The target is a DUF6368 family protein from Burkholderiales.

Target sequence: MAGPSCSVLSPRARVSDELVDDLVRLVGHERDGNSFWVRDTRKVGGTYEGERRPFVLFSEPRDEVDLRAMKEALGWAPLQEIGLAAMCNDAKDHRILGEMALWLSEKLSGVVDLCGEIPELDGQAARVAYQAAAGHTAYISVADPEELRAWLASAAFRMVK

Starting binder sequence: AFLIVRVEGRLKVFPVKDEEEALERARREVESLGPDATYTIAFNYIDPDGRSRQKELYRRVRR

Predicted complex (target, then binder):
Amino acid sequence: MAGPSCSVLSPRARVSDELVDDLVRLVGHERDGNSFWVRDTRKVGGTYEGERRPFVLFSEPRDEVDLRAMKEALGWAPLQEIGLAAMCNDAKDHRILGEMALWLSEKLSGVVDLCGEIPELDGQAARVAYQAAAGHTAYISVADPEELRAWLASAAFRMVK
Amino acid sequence: AFLIVRVEGRLKVFPVKDEEEALERARREVESLGPDATYTIAFNYIDPDGRSRQKELYRRVRR
């Protein structure tokens, strides 16, 4: 079963492999290619300490339609993207994912593409509109660091699976 | 190895052990979509040299 995922987007052109290396080191220092394990998020401002949880880093080029939709919603085009996904779907995996995404978004002066819609964030956070099949519009929630921090503190908190 | 499935901005990431499992999962994800859905499906793996690689398996985009 797939776990939750998100992408951290930044207007900065410089990709920082050092930042990703720092994240992985701070949360558990255990990595195999794009896979890594998280035991502790406290050094990145989180609340988790416990059994190791599996995550992956990913990168995916976005097509021109997606980039245009992002620019319309954000006011700027993302020049770098760091994708993160949990390989498990427990509540702790959602929290770990959000905590790592928050830390990265702060370091990159960016935002988090939640890779799905969280209706509780409507009116607080930006949404990107995509034209879906059958004439419907699909929405993806995008949160800046302050909005994500508030979402993490919410009783309804979850990332998108 | 893992499979990335993006459908109209929504994204799912599935653990898969190899390309055969990736193709099987990709077919299931595509078959569950409507005829007009747009998507990108990519297989992510580590090659024998230890490098991360990505292989596109399916794509349908709007103009």

All structures and binding effects here are predicted by computer, not measured in a laboratory.

The binder's Arg6, in strand 1, forms salt bridges with target Glu60 and Glu81, near target Arg62. If we introduce R6H, should we expect improvement?

Result: No, expect a steep decline. The variant has no reliable bound pose, probably because histidine is too short and too rarely charged to serve the two glutamates.

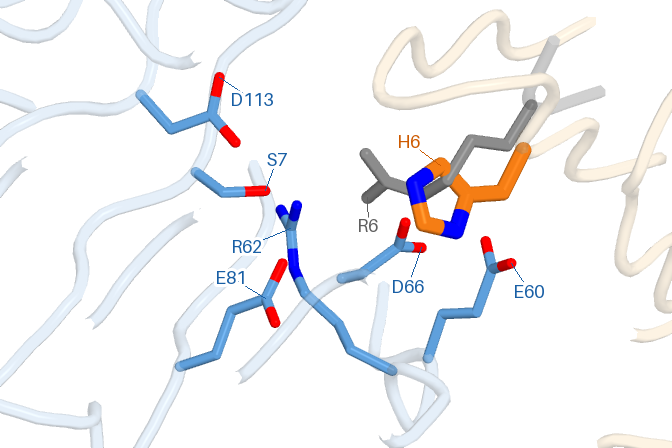
R6H near target Glu60, Arg62 and Glu81, with the old side chain gray, the new one orange and target residues blue. Here and below, any dashes link polar atoms that lie close in one sampled model; a bond that most other predictions lack is treated as absent in the text.

Binder Ala37, in a loop, grazes target Ala133. Is A37E one to keep or cut, or are we indifferent?

Result: Indifferent; predicted binding is flat. The glutamate finds no lasting partner, and binder Glu8 loses its contacts with target Ala132 and Ala133, which suggests this edge is forgiving.

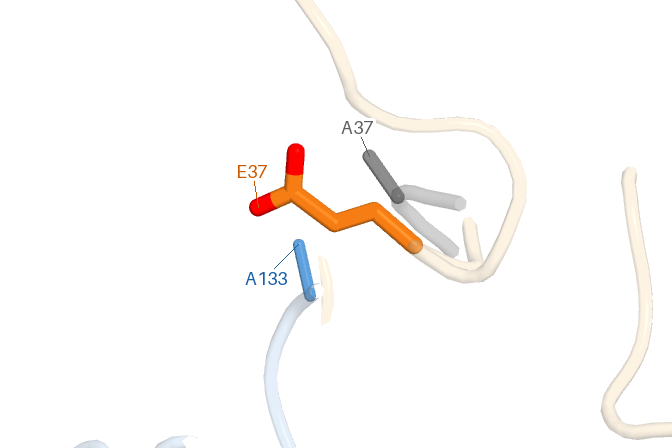
A37E beside target Ala133.

Is R6M, which puts methionine in place of the binder arginine paired with target Glu60 and Glu81, better, worse or the same?

Result: Much worse, by prediction, with no dependable pose. Methionine is long and flexible but uncharged, so reach alone seems insufficient.

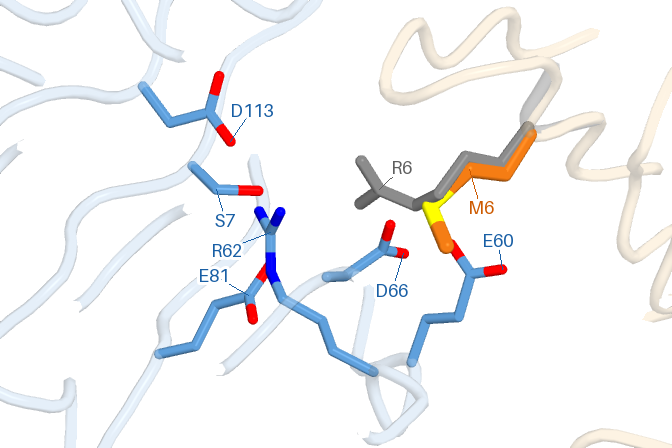
R6M laid onto the earlier design's pose, near target Glu60, Arg62 and Glu81.

Binder Ile46, in strand 3, only brushes target Gly33. Should we expect I46Q to help?

Result: Yes, improvement is expected. Glutamine hydrogen-bonds to target Asp32, likely giving that carboxylate a donor that isoleucine cannot supply. This variant becomes the working design.

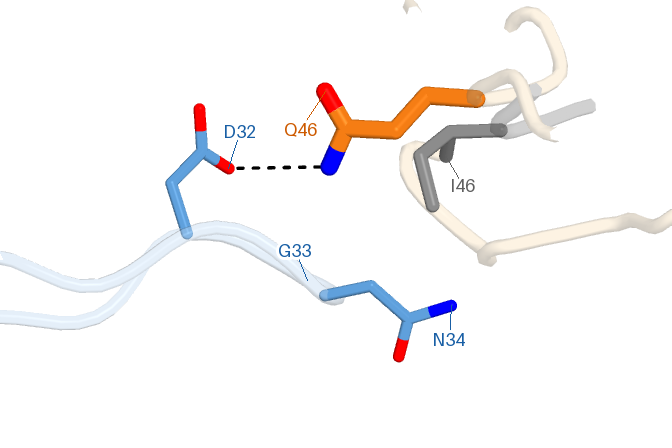
I46Q with target Asp32, Gly33 and Asn34.

Binder Gly9 sits in a loop, lightly touching target Cys115, Tyr130 and Ile140. What is the call on G9S?

Result: Cut; predicted binding worsens sharply. Serine hydrogen-bonds to the backbone of target Tyr139, and binder Arg10 to that of target Lys161, while binder Leu11 loses its backbone bond to target Cys115. The loop may need a shape that glycine adopts most easily.

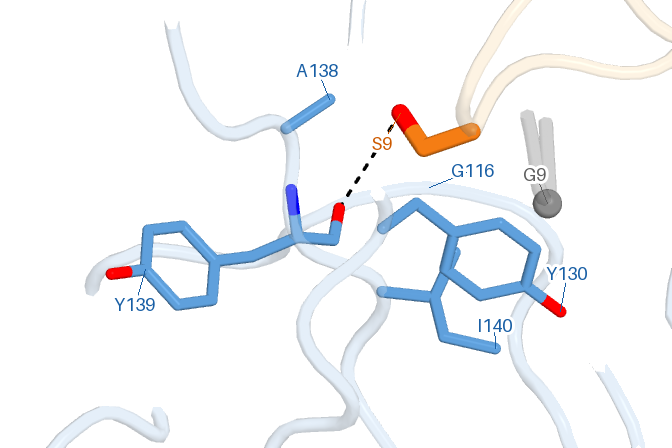
G9S among target Tyr130, Tyr139 and Ile140.

Binder Asp36, in a loop, has no steady contact with the target. How does D36E compare with the working design?

Result: About the same in predicted binding. The longer side chain reaches target Ala133, but alanine offers a carboxylate little, which may be why nothing is gained.

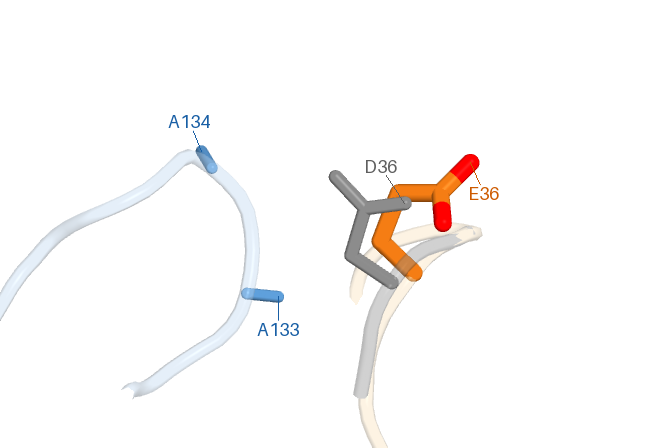
D36E near target Ala133 and Ala134.

Would G9N, replacing the binder glycine that skims target Cys115, Tyr130 and Ile140, be an improvement?

Result: No, expect a decline. Asparagine rests against target Tyr130, Ala138 and Tyr139 and bonds to the Tyr139 backbone. Binder Arg10 and Arg62 gain contacts too, including a salt bridge from the latter to target Asp66. Since asparagine costs less than the smaller serine, backbone shape seems a likelier problem than bulk.

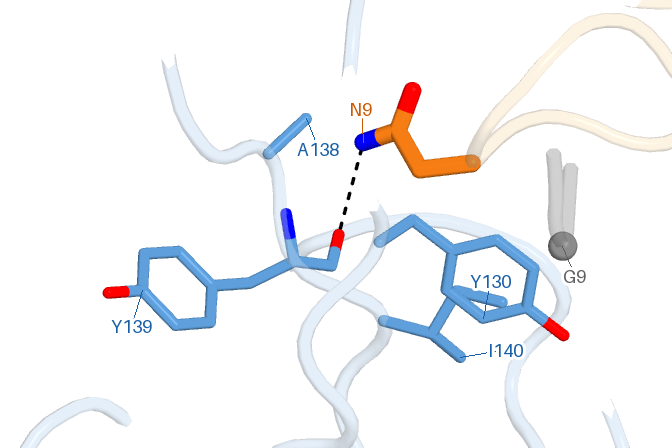
G9N with target Tyr130, Ala138 and Tyr139.

Binder Phe2, in strand 1, lies against target Asn34, Val56 and Phe58. Should F2Y be kept, cut or shrugged off?

Result: Cut; modelled binding worsens. Tyrosine retains those contacts and hydrogen-bonds to the backbone of target Leu57, but binder Gln46 loses its bond to target Asp32. Accommodating the hydroxyl may shift the binder enough to break it.

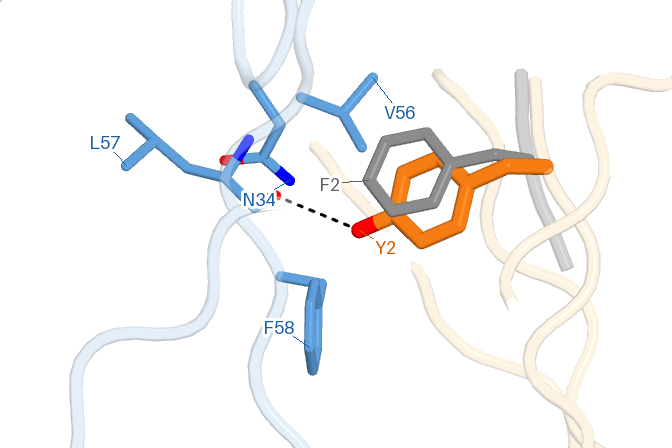
F2Y against target Asn34, Val56, Leu57 and Phe58.

Binder Arg10, in strand 2, makes glancing contact with target Cys115 and Ile140. Is R10H better, worse or the same?

Result: The same, as predicted binding goes. Histidine settles on target Gly116 and Ile140 and bonds to the backbone of target Tyr139. Unlike Arg6, this arginine has no salt bridge to lose, which may explain the tolerance.

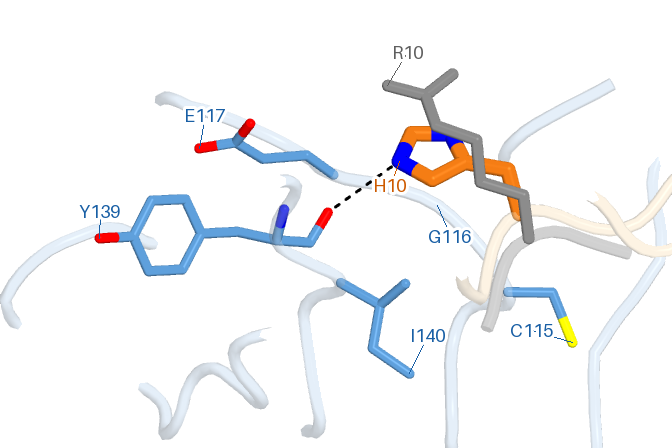
R10H near target Gly116, Tyr139 and Ile140.

Binder Ile4, in strand 1, leans on target Phe58. If we introduce I4V, should the binder improve?

Result: No, expect no meaningful change. Valine still meets Phe58, so the smaller branched side chain appears sufficient. The backbone bond between binder Leu11 and target Cys115 disappears without evident cost.

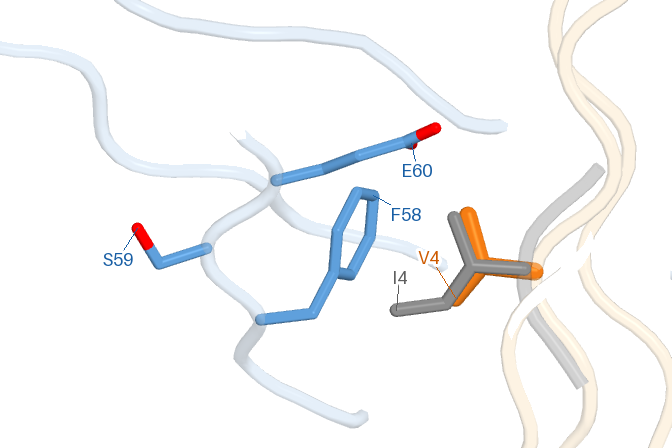
I4V beside target Phe58.

With Gln46 in place, binder Arg6 lies along target Glu60 and still pairs with both it and Glu81. What is the call on R6H in this setting?

Result: Cut; predicted binding falls steeply, again without a trustworthy pose. The added bond to target Asp32 apparently cannot make up for the missing salt bridges.

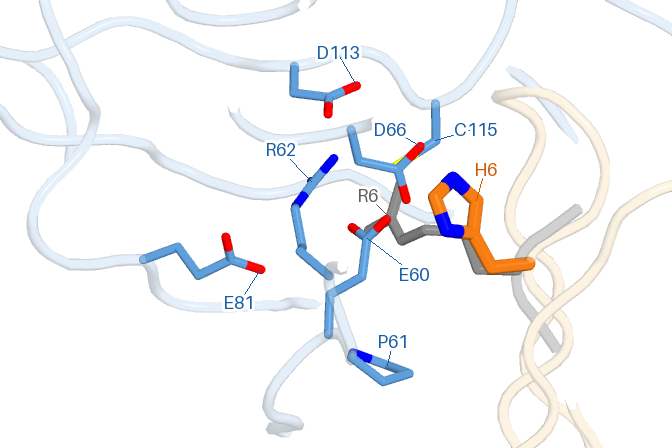
R6H near target Glu60, Arg62 and Glu81.

Binder Leu11, in strand 2, nestles against target Ser5, Phe58 and Cys115, and its backbone hydrogen-bonds to Ser5 and Cys115. How does L11G compare?

Result: Far worse in the prediction, with no convincing pose. Glycine removes the hydrophobic side chain and makes the strand floppier, probably undermining both the packing and the backbone bonds.

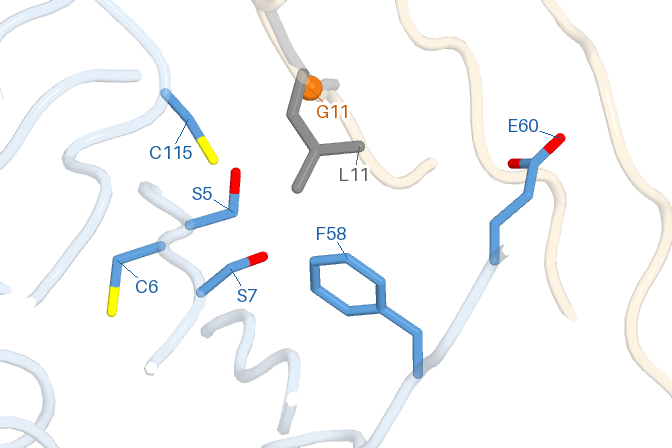
L11G among target Ser5, Phe58 and Cys115.

Binder Gln46 hydrogen-bonds to target Asp32. Should we expect a gain from Q46R?

Result: No, expect a large decline, with no well-defined pose. Arginine could in principle pair with aspartate, but its length or charge may not suit this spot. No contacts are available to settle the question.

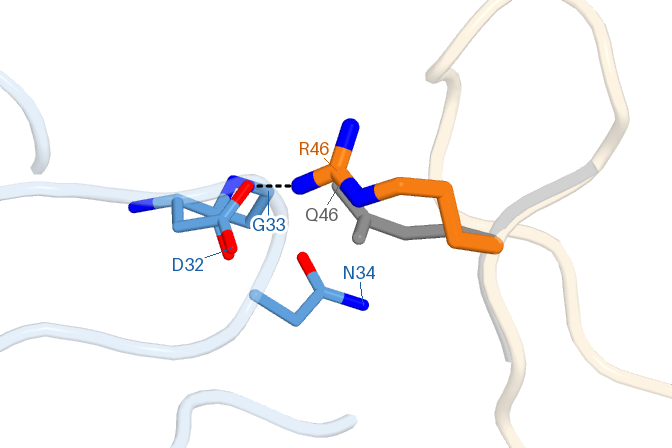
Q46R near target Asp32, Gly33 and Asn34.

Binder Glu8, in a loop, rests on target Tyr130 and Ala132. Is E8L a keep, a cut or a matter of indifference?

Result: Indifferent; computed binding is flat. Leucine touches the same residues, suggesting that this contact needs no charge. Binder Leu11 again loses its backbone bond to target Cys115.

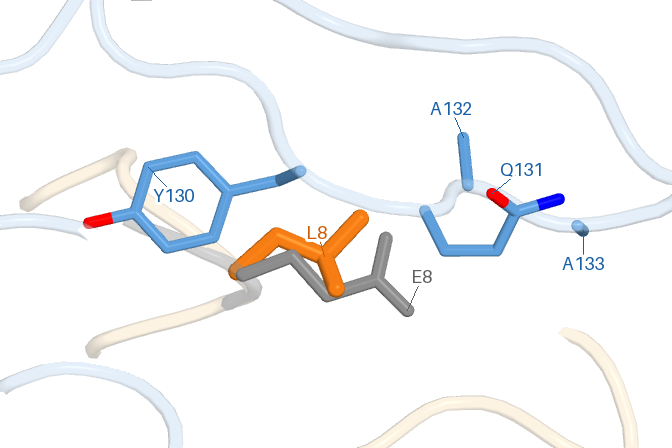
E8L against target Tyr130 and Ala132.

Binder Val13, in strand 2, fits against target Phe58, Ala85 and Met87. Is V13F better, worse or the same?

Result: Predicted to be much worse. The ring keeps Ala85 and Met87 but trades Phe58 for target Val56. Binder Phe14 leaves target Ala2, and binder Gln46 releases target Asp32. New contacts elsewhere, including a salt bridge from binder Arg6 to target Asp113, suggest that an oversized ring pushes the binder into a different fit.

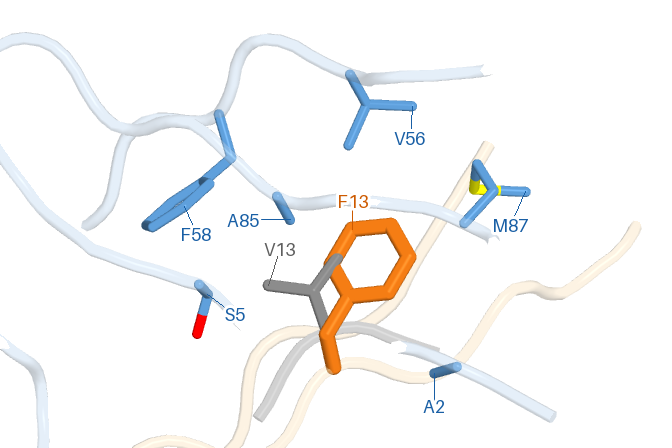
V13F among target Val56, Phe58, Ala85 and Met87.

If Q46M replaces the binder glutamine bonded to target Asp32, should we expect improvement?

Result: No, expect a decline. Methionine lies against target Asp32 and Gly33 but makes no hydrogen bond. As it is close to glutamine in size, the amide is probably what matters.

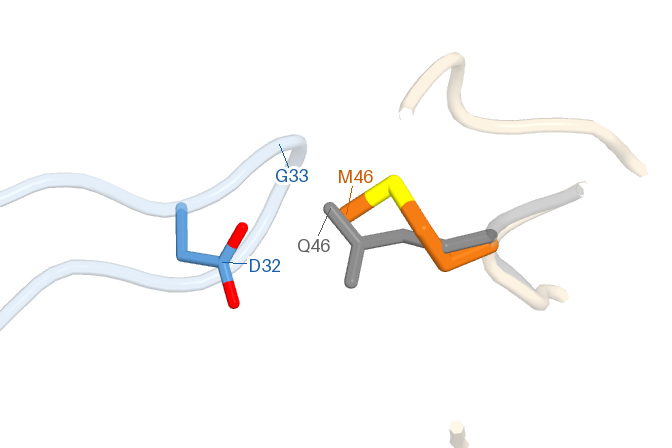
Q46M beside target Asp32 and Gly33.

What is the call on R6V, at the binder arginine that bridges target Glu60 and Glu81?

Result: Cut; predicted binding worsens greatly, and the pose is uncertain. Valine suits a strand, but like histidine and methionine it lacks the long, positively charged side chain this site seems to need.

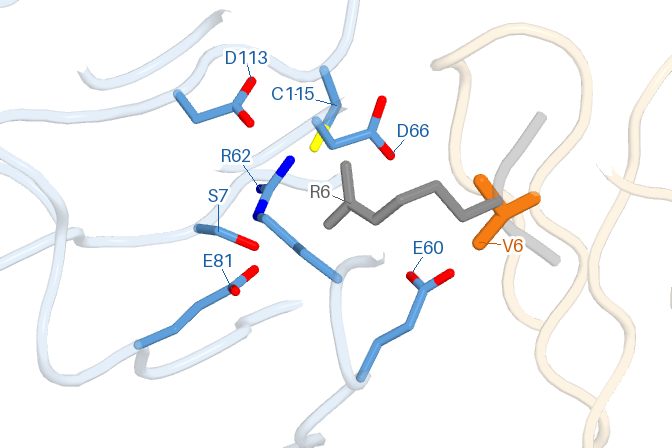
R6V near target Glu60, Arg62 and Glu81.

Binder Ser52, in strand 4, hydrogen-bonds to the backbone of target Asn34. How does S52T compare with the working design?

Result: Worse in modelled binding. Threonine touches Asn34 but loses the bond, perhaps because its extra methyl group turns the hydroxyl away.

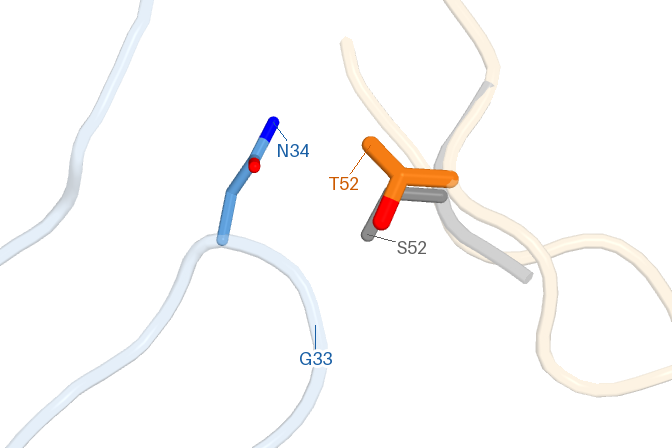
S52T next to target Gly33 and Asn34.

Binder Ala42, in strand 3, has no lasting contact with the target. If we introduce A42Y, should we expect the binder to improve?

Result: Yes, improvement is expected. Tyrosine reaches target Glu60 and Pro61, although binder Val13 loses touch with target Met87. Aromatic rings pack well against proline, and this one likely covers surface that alanine cannot reach. The mutation joins the working design.

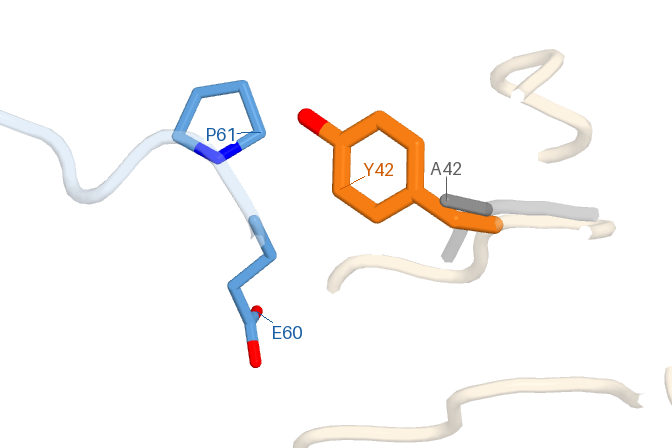
A42Y with target Glu60 and Pro61.

The best design overall is I46Q/A42Y, predicted with a confident interface to bind far better than the starting binder.

Final sequence: AFLIVRVEGRLKVFPVKDEEEALERARREVESLGPDATYTIYFNYQDPDGRSRQKELYRRVRR

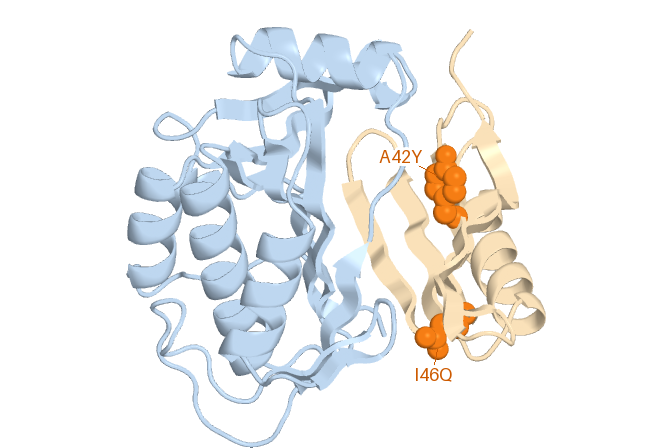
The whole final complex, with the target pale blue, the binder pale orange and the side chains that differ from the start as orange spheres.

What does this target want from a binder? The predictions favor a hydrophobic cluster around target Phe58, made of binder Phe2, isoleucine or valine at 4, Leu11 and a compact Val13. Beside it they favor binder Arg6, whose salt bridge to target Glu60 persists in the final design. Around that core, they favor binder Gln46 as a neutral hydrogen-bond donor to target Asp32, Tyr42 as a ring over target Glu60 and Pro61, and glycine at 9 and serine at 52 left as they are.

They disfavor replacing the binder's Arg6, stripping the side chain from Leu11, crowding position 13, adding a hydroxyl to Phe2, or putting arginine or methionine at 46. Binder positions 8, 10, 36 and 37 tolerate the mutations tried. Extra contacts alone do not guarantee a predicted gain: both favorable mutations come at positions that start with little or no contact and have a suitable target surface within reach.